Designing a minibinder for a Sphingomonadales 2OG-Fe(II) oxygenase

The surface this binder covers on its target, a 2OG-Fe(II) oxygenase from Sphingomonadales, consists mostly of loops, with a few strand residues alongside. It combines exposed hydrophobic side chains, a threonine-rich stretch and a scattering of arginines and aspartates.

The target sequence is: MLPRHSTFDDFLPAADAQALLDFVLSHDEGFAAAQVTSRSGHKVDLSHRNAASLKLDWSAEGRAFRDMLKSRLPRIFAACGMREFAPVVFELECVAHRDGGKFGTHIDTLTDRDRQDSDRVVSAVYYFCREPRRFTGGALALYAIGDGRSVEIEPLHNRLVVFPSFVPHEVLPVSVPGNSFADARFSINCWLRRKRS

The starting design is a helical minibinder of 90 residues: MSLRLLYIIVDSNPDVREEFDFDKPKDVRKFFRKAIKAVETFFRIILENFFDDEEEREELEDQYEEFVEAAKDFAEDELERIEERRRRRR

Backbone model:
């Protein structure tokens, strides 16, 4: 069985996608090395994940993205083969992959329920970048449980990809000639979480 | 592929992500106890959220059983490897 996923191209109005790009390009100093979740807390591990993240303190741009995502929830749940649930807790992370950026194979499901009050159920990744694209690589590889069949999703500007959080996946290595921040692969990672009852 | 999924689940979760010395029987047993618990929770979360179809549930349950058995077989093989190596040193 191929991994369940769906893509939505031209996800935001073009002006909103541009505003988001302009926002992150003006905040390059706000990006810090992205963490990998660990037992004793969050740690930076460049061998597994090489990315930079911006803590979301977005007022206009982040809200516009979240509102659009929220308006598409019925389609997103259907695309992932699940029943709708409410309320949905949104967890967002803005990420830049510069030259050498990657994220090794992992799942988004958090299995330590004692440390979590909600489960990650759906993963969504929204891509944006300069046009024309100045980086190469950086595809999202999704893997089937059981037989190892895979699909690769191109990180096209203004594309959202959604998949169940249990699907194993990785970000393949990114190459940015000259390693300019403006030419990086940007994304908003989003996890839709369901409160345990 | 079962063992690859097991390591992916373990590596993705903070409570089981620690350094283990697979030449020590205690570490082998501890790793697999933690790994099996994480796999059980992983499949429970899937079953709670995705499958209303009985055939899909049965297939998922079969995959879960296969993963658990593969992990147990690997743990037994690793413990036997350690014992065989200790005999050869004597």

At the outset, the binder's first helix lies along the target loop from Thr105 to Thr111. Its second helix and the following loop cover target Ile145, Phe166, Val121 and Met82, while its third helix reaches target Arg4. Each step applies mutations to the working design, meaning the best one so far. All structures and effects described here are computed predictions, and none has been checked by experiment.

1. What does Arg4→Lys + Ile9→Thr + Asn49→Leu + Phe50→Ala do? Predicted affinity decreases sharply, and the starting design stays. Binder Phe50, in the loop after helix 2, normally rests against target Met82, Val121, Pro164 and Phe166, while its neighbor Asn49 hydrogen-bonds to target Arg194. The mutant cannot be placed reliably. Removing the ring is a plausible cause, though the helix 1 mutations also alter residues that touch target Thr105 and Ile107.

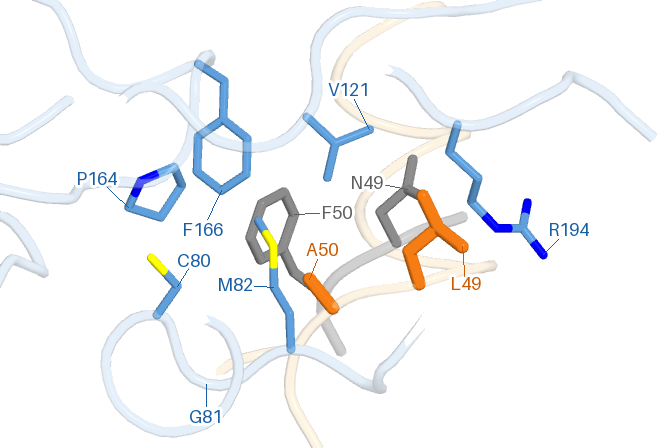
Asn49→Leu + Phe50→Ala, with old side chains in gray, new ones in orange and target residues, including Met82, Phe166 and Arg194, in blue. Throughout, dashed lines are the polar contacts of just the one model drawn; the description keeps to bonds found in a majority of the models.

2. How does Glu48→Tyr + Asn49→Tyr + Phe50→Ile + Glu56→Asp fare? It is predicted to bind far more weakly and is dropped. In the working design, Glu48 and Glu56 form salt bridges with target Arg113 and Arg4, respectively. No dependable complex emerges for the mutant, perhaps because it removes a paired charge and crowds the end of helix 2 with bulky rings.

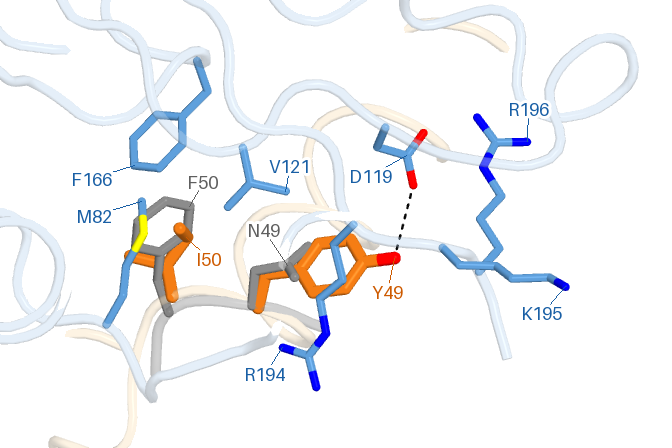
Phe50→Ile + Asn49→Tyr beside target Met82, Val121, Phe166 and Arg194.

3. What comes of Leu5→Tyr + Lys34→Phe? Predicted affinity is essentially unchanged, so neither is kept. On helix 1, Leu5 only grazes target Ile145 and Pro168, whereas tyrosine lies against target Tyr143, Gly146 and Pro168. Contacts lost elsewhere, at target Thr111 and Arg113, may cancel that gain. Binder position 34 stays out of the interface.

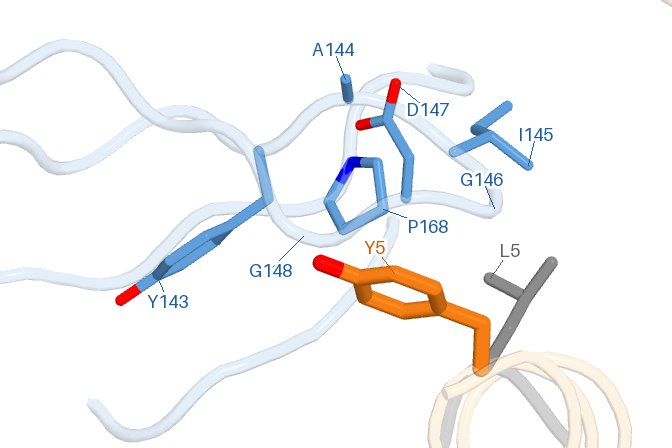
Leu5→Tyr with target Tyr143, Ile145, Gly146 and Pro168.

4. What happens with Thr41→Ile + Glu48→Met? This helix 2 pair is predicted to weaken binding and is set aside. Isoleucine touches target Thr111 and Arg113 just as threonine does. Methionine keeps the backbone hydrogen bond to target Arg194 but gives up the salt bridge to Arg113, suggesting that Glu48's charge is useful despite the nearby target Asp119.

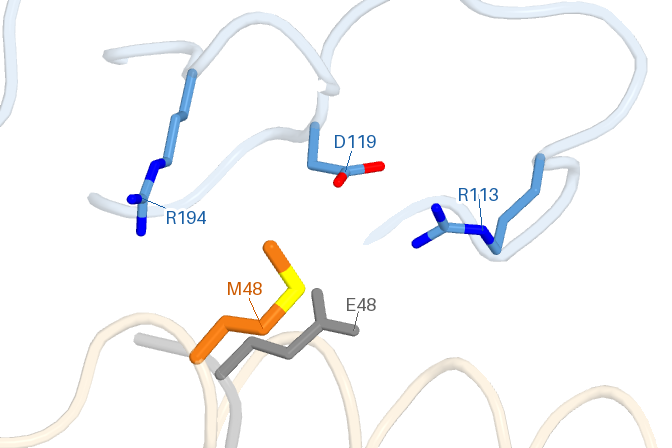
Glu48→Met near target Arg113, Asp119 and Arg194.

5. Where does Arg17→Asn + Ala38→Phe + Thr41→Asn + Ile46→Met lead? Predicted affinity decreases, and the working design stands. Met46 preserves the contact with target Phe166, but Asn41 loses threonine's hold on target Thr111 and Arg113, Phe38 finds no lasting partner, and Asn17 remains peripheral. The whole binder shifts, so the loss may reflect a poorer overall fit against the target's Thr111 loop.

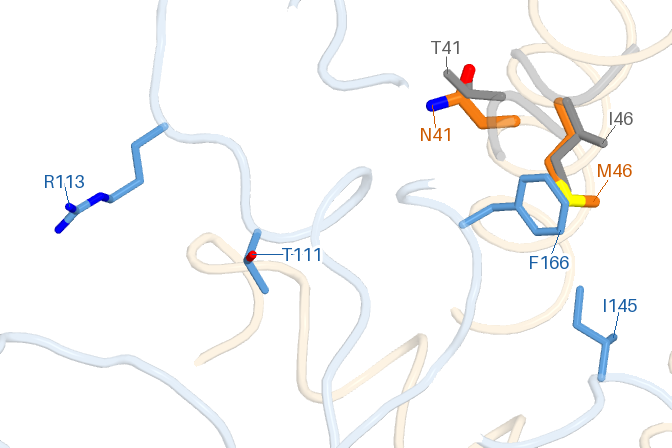
Ile46→Met + Thr41→Asn with target Thr111, Arg113, Ile145 and Phe166.

6. What is the effect of Asn13→Ala + Phe20→Pro? The pair is predicted to strengthen binding and joins the working design. The contacts do not explain why. At the end of helix 1, Asn13 hydrogen-bonds to target Thr111, which alanine hardly reaches, and binder loop position 20 has no stable contact before or after.

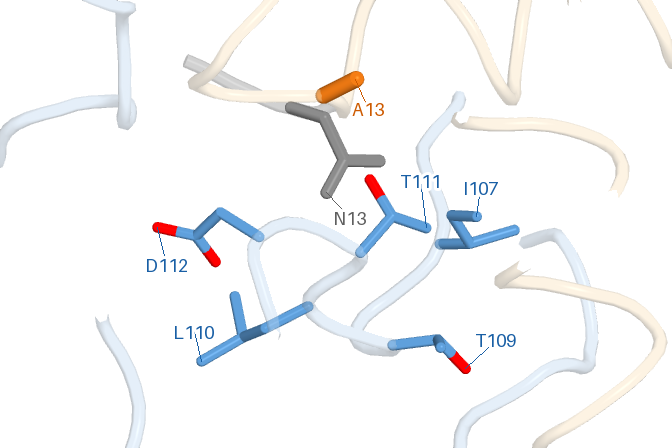
Asn13→Ala beside target Thr109, Leu110, Thr111 and Asp112.

7. How about Arg17→Gly + Lys34→Val + Thr41→Asn + Phe51→Glu? Predicted affinity increases, and all four carry forward. Asn41 now hydrogen-bonds to the backbone of target Thr111 while still touching Arg113. In the loop after helix 2, Glu51 keeps phenylalanine's contact with target Arg83 and adds Met82 and a backbone-to-backbone hydrogen bond with Gly81. These bonds may explain the gain, since binder Gly17 and Val34 make no lasting contact. Asn41 finds no partner in step 5, so its value seems to depend on context.

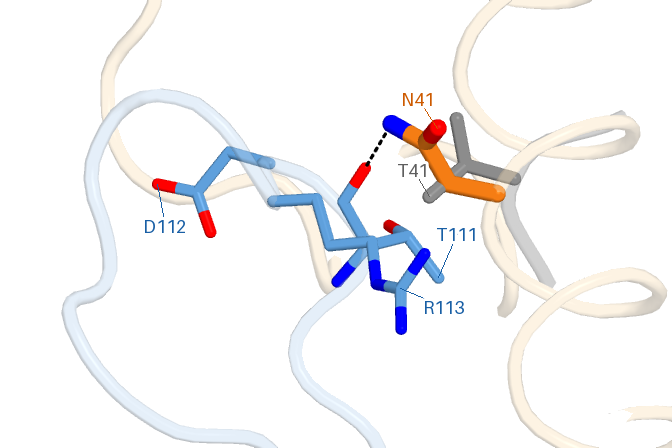
Thr41→Asn with target Thr111, Asp112 and Arg113.

8. What follows from Arg4→Leu + Glu19→Gly + Phe50→Tyr + Gln63→Leu? Predicted binding stays about level, and the set is not adopted. Tyr50 remains against target Met82 and Phe166 and hydrogen-bonds to the Val121 backbone, while Leu63 on helix 3 settles onto target Ile145 and Gly146. However, binder residues 47 to 49 lose their backbone hydrogen bonds to target Arg83, possibly an even trade. The other two mutations remove only glancing contacts.

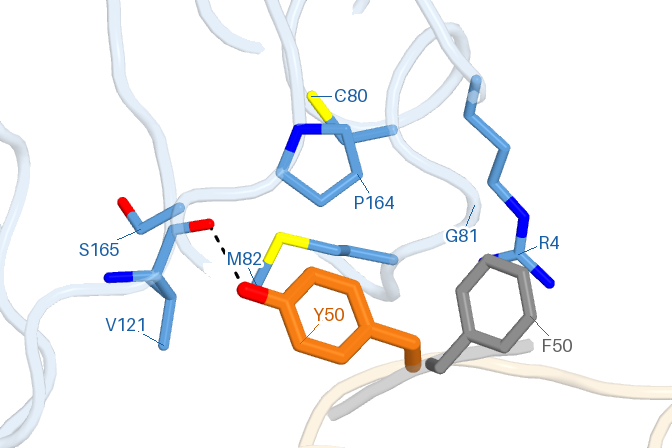
Phe50→Tyr among target Gly81, Met82, Val121 and Pro164.

9. What does Val16→Glu + Phe42→Tyr do? The mutant is predicted to bind more tightly and becomes the working design. On helix 2, Tyr42 retains phenylalanine's packing against target Ile107, Thr109, Thr111, Ile145 and Phe166, and adds a hydrogen bond to the Phe166 backbone. Gaining a polar anchor without sacrificing the ring is the likelier explanation, as loop residue Glu16 merely brushes target Arg39 and Arg115, but the two are not tested apart.

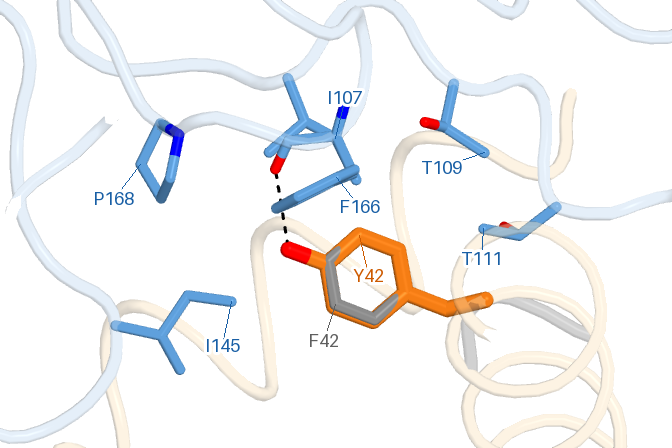
Phe42→Tyr with target Ile107, Thr109, Ile145 and Phe166.

10. How does Glu56→Phe + Gln63→Val turn out? Predicted affinity decreases, so both helix 3 mutations are discarded. Phe56 touches target Met1 and Arg4 but cannot reproduce glutamate's salt bridge to that arginine. Val63 still meets target Ile145 but lacks glutamine's hydrogen bond to its backbone. Packing alone appears not to replace these polar interactions.

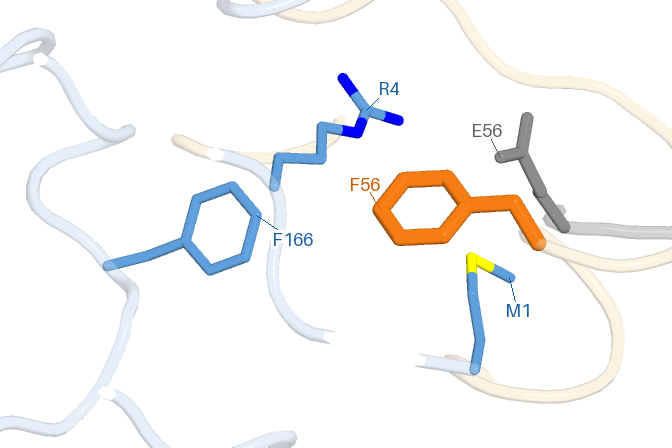
Glu56→Phe near target Met1, Arg4 and Phe166.

11. What happens with Tyr7→Phe + Pro14→Leu + Glu59→Phe? They are predicted to strengthen binding and are kept. On helix 3, Phe59 loses glutamate's hydrogen bond to target Met1 but still lies against it, and aromatic rings generally suit methionine. Leu14 gives up proline's contacts with target Thr37 and Asp112, and Phe7 stays clear of the target. Binder Ser12 rearranges to hydrogen-bond through its side chain to the backbone of target Thr109 and Thr111, so removing the nearby proline may help helix 1 settle.

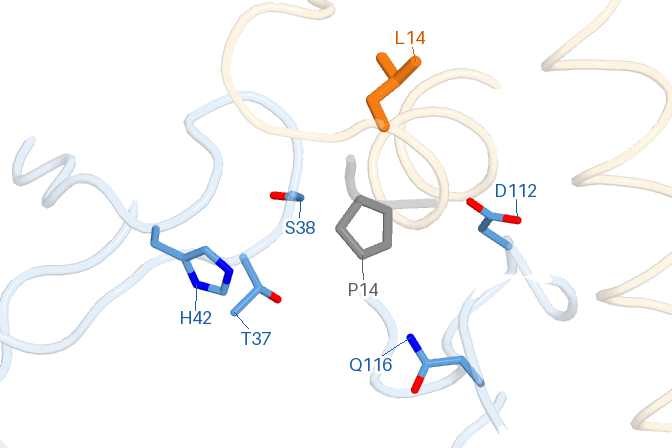
Pro14→Leu with target Thr37, Ser38 and Asp112.

12. What comes of Asp11→Asn + Ala13→Arg + Asp15→Asn + Phe50→Tyr? This variant is predicted to bind more weakly and is left behind. Arg13 gains a salt bridge to target Asp114, and Tyr50 again bonds to the target Val121 backbone. Yet binder positions 15 and 18 lose their salt bridges to target Arg115, as does Lys37 to target Asp114. Stripping negative charge from a region facing an arginine may be the problem.

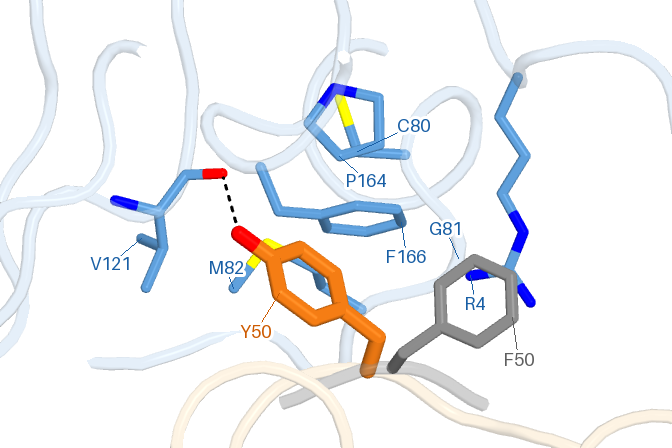
Phe50→Tyr beside target Met82, Val121, Pro164 and Phe166.

13. How does Ile9→Ser + Glu18→Met + Leu47→Ala + Glu48→Ser fare? Predicted affinity decreases steeply, and the working design is retained. Glu18 and Glu48 ordinarily pair with target Arg115 and Arg113, Ile9 makes a backbone hydrogen bond to target Thr111, and Leu47 skims target Arg83. The mutant has no trustworthy bound arrangement to inspect, but the loss of both acids is a reasonable suspect.

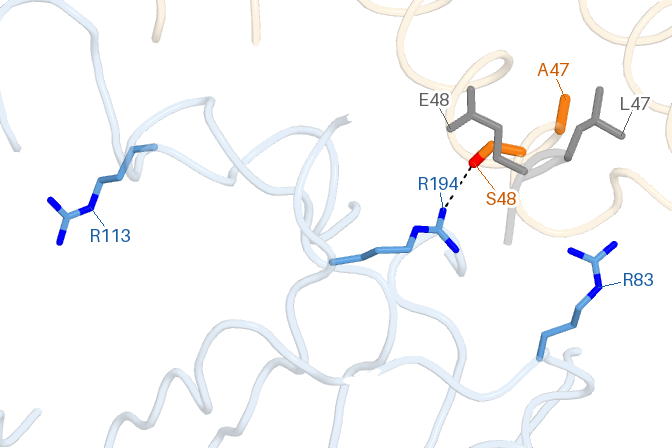
Glu48→Ser + Leu47→Ala with target Arg83, Arg113 and Arg194.

14. What is the effect of Arg4→Gln + Tyr42→Lys? The pair is predicted to weaken binding greatly and is rejected. The binder's placement becomes uncertain. Its Arg4 had hydrogen-bonded to target Thr105, although replacing that arginine is tolerated in step 8. Suspicion therefore falls mainly on Lys42, which puts a flexible, charged chain where a ring sat among target Ile107, Ile145 and Phe166.

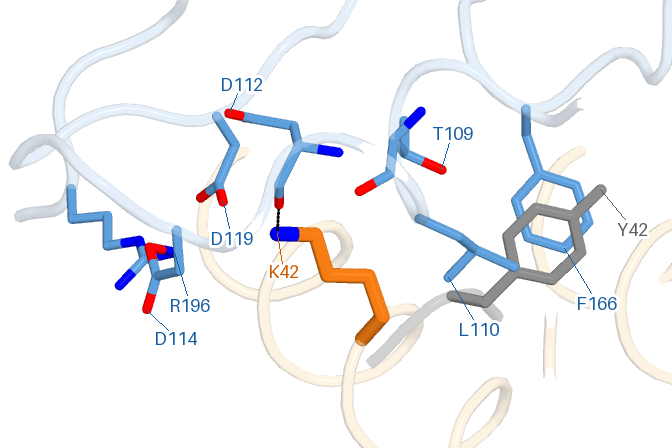
Tyr42→Lys with target Thr109, Leu110, Asp112 and Phe166.

15. Where does Asp11→Asn + Glu19→Gly lead? Predicted affinity decreases, and neither mutation is kept. Direct contacts say little, since binder position 11 has no regular partner and Glu19 only grazes target Ser40. The salt bridges from Glu18 to target Arg115 and from Lys37 to target Asp114 disappear, as in step 12, which shares Asp11→Asn. That hints at an indirect effect.

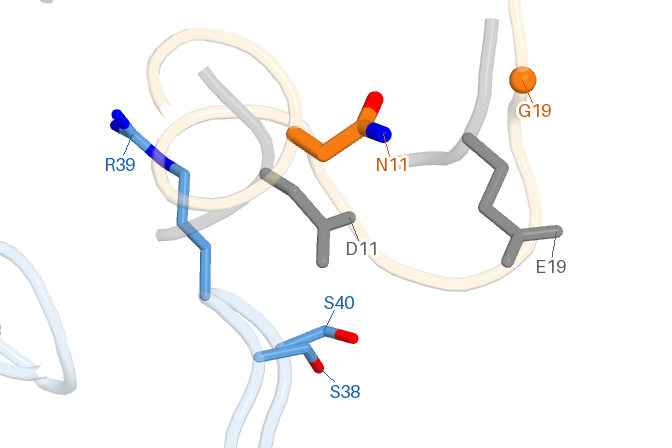
Asp11→Asn + Glu19→Gly near target Ser38, Arg39 and Ser40.

16. How about Ser12→Tyr + Glu16→Lys + Ile45→Leu? The result is predicted to bind more weakly, leaving the working design in place. Tyr12 bonds to the backbone of target Ile107 instead of Thr109 and Thr111, while Leu45 on helix 2 meets target Thr109 instead of Arg113 and Asp119. Lys16 stays marginal. The binder shifts and loses further hydrogen bonds to target Thr111, perhaps because tyrosine is too large for serine's place.

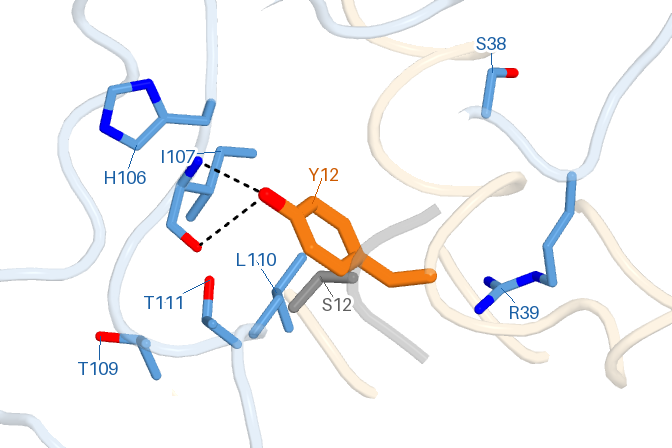
Ser12→Tyr beside target Ile107, Thr109, Leu110 and Thr111.

17. What does Tyr42→Glu + Glu51→Arg do? It is predicted to weaken binding and is not carried forward. Arg51 preserves the backbone bond to target Gly81 and adds a hydrogen bond to the Met82 backbone. Glu42 bonds to target Thr109 and touches Leu110, but abandons Ile107, Ile145 and Phe166 as the binder moves. Together with step 14, this suggests that neither charge substitutes for the ring.

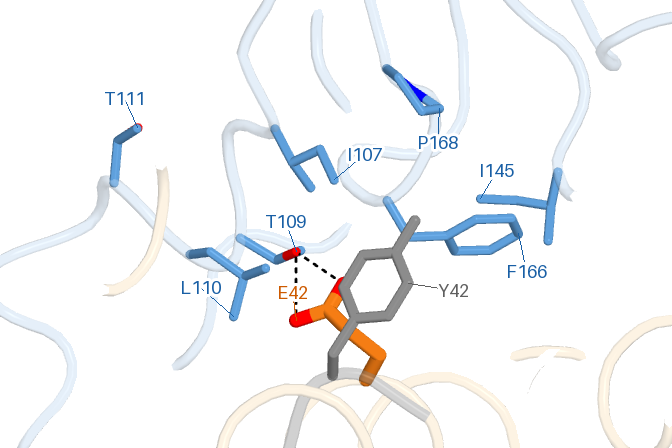
Tyr42→Glu with target Ile107, Thr109, Leu110, Ile145 and Phe166.

The best design overall is the one from step 11, which is predicted to bind far more tightly than the start. It accumulates the mutations of steps 6, 7, 9 and 11: Tyr7→Phe + Asn13→Ala + Pro14→Leu + Val16→Glu + Arg17→Gly + Phe20→Pro + Lys34→Val + Thr41→Asn + Phe42→Tyr + Phe51→Glu + Glu59→Phe.

Its interface is modelled with confidence, and its sequence is: MSLRLLFIIVDSALDEGEEPDFDKPKDVRKFFRVAIKAVENYFRIILENFEDDEEEREFLEDQYEEFVEAAKDFAEDELERIEERRRRRR

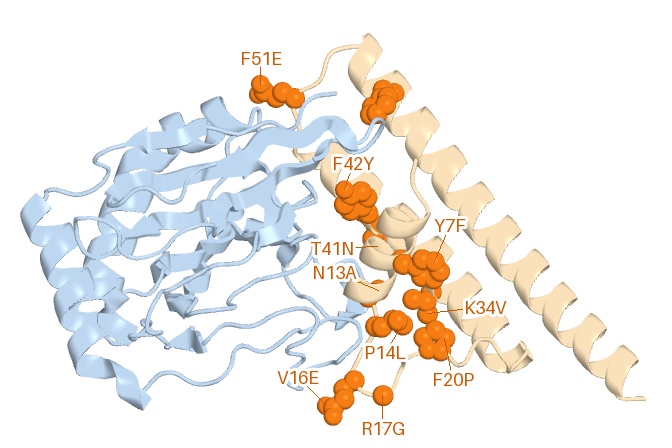
The whole final complex, with the target in pale blue, the binder in pale orange and side chains that differ from the start as orange spheres.

What does this target want from a binder? Mutations always come in groups here, so individual preferences are inferences. The predictions favor aromatic anchors at binder positions 42 and 50. Tyrosine at 42 covers target Ile107, Ile145 and Phe166 while bonding to the backbone, and phenylalanine at 50 covers target Met82 and Phe166, with no evident advantage for tyrosine. Binder Leu5, Ile8, Ile45, Ile46 and Phe59 supply the surrounding hydrophobic packing.

Around these anchors, the predictions favor compact residues against the target's Thr111 loop, namely binder Ser12, Ala13 and Asn41, and backbone hydrogen bonds from binder residues 48 to 51 to target Gly81 and Arg83. They also favor matched charges: binder Asp15 and Glu18 for target Arg115, Glu48 for target Arg113, Glu56 for target Arg4, and Lys37 for target Asp114. The changes to avoid, by the same predictions, are a charge at binder position 42, a nonaromatic residue at 50, a bulky one at 12, and neutral replacements for the acids that face the target's arginines.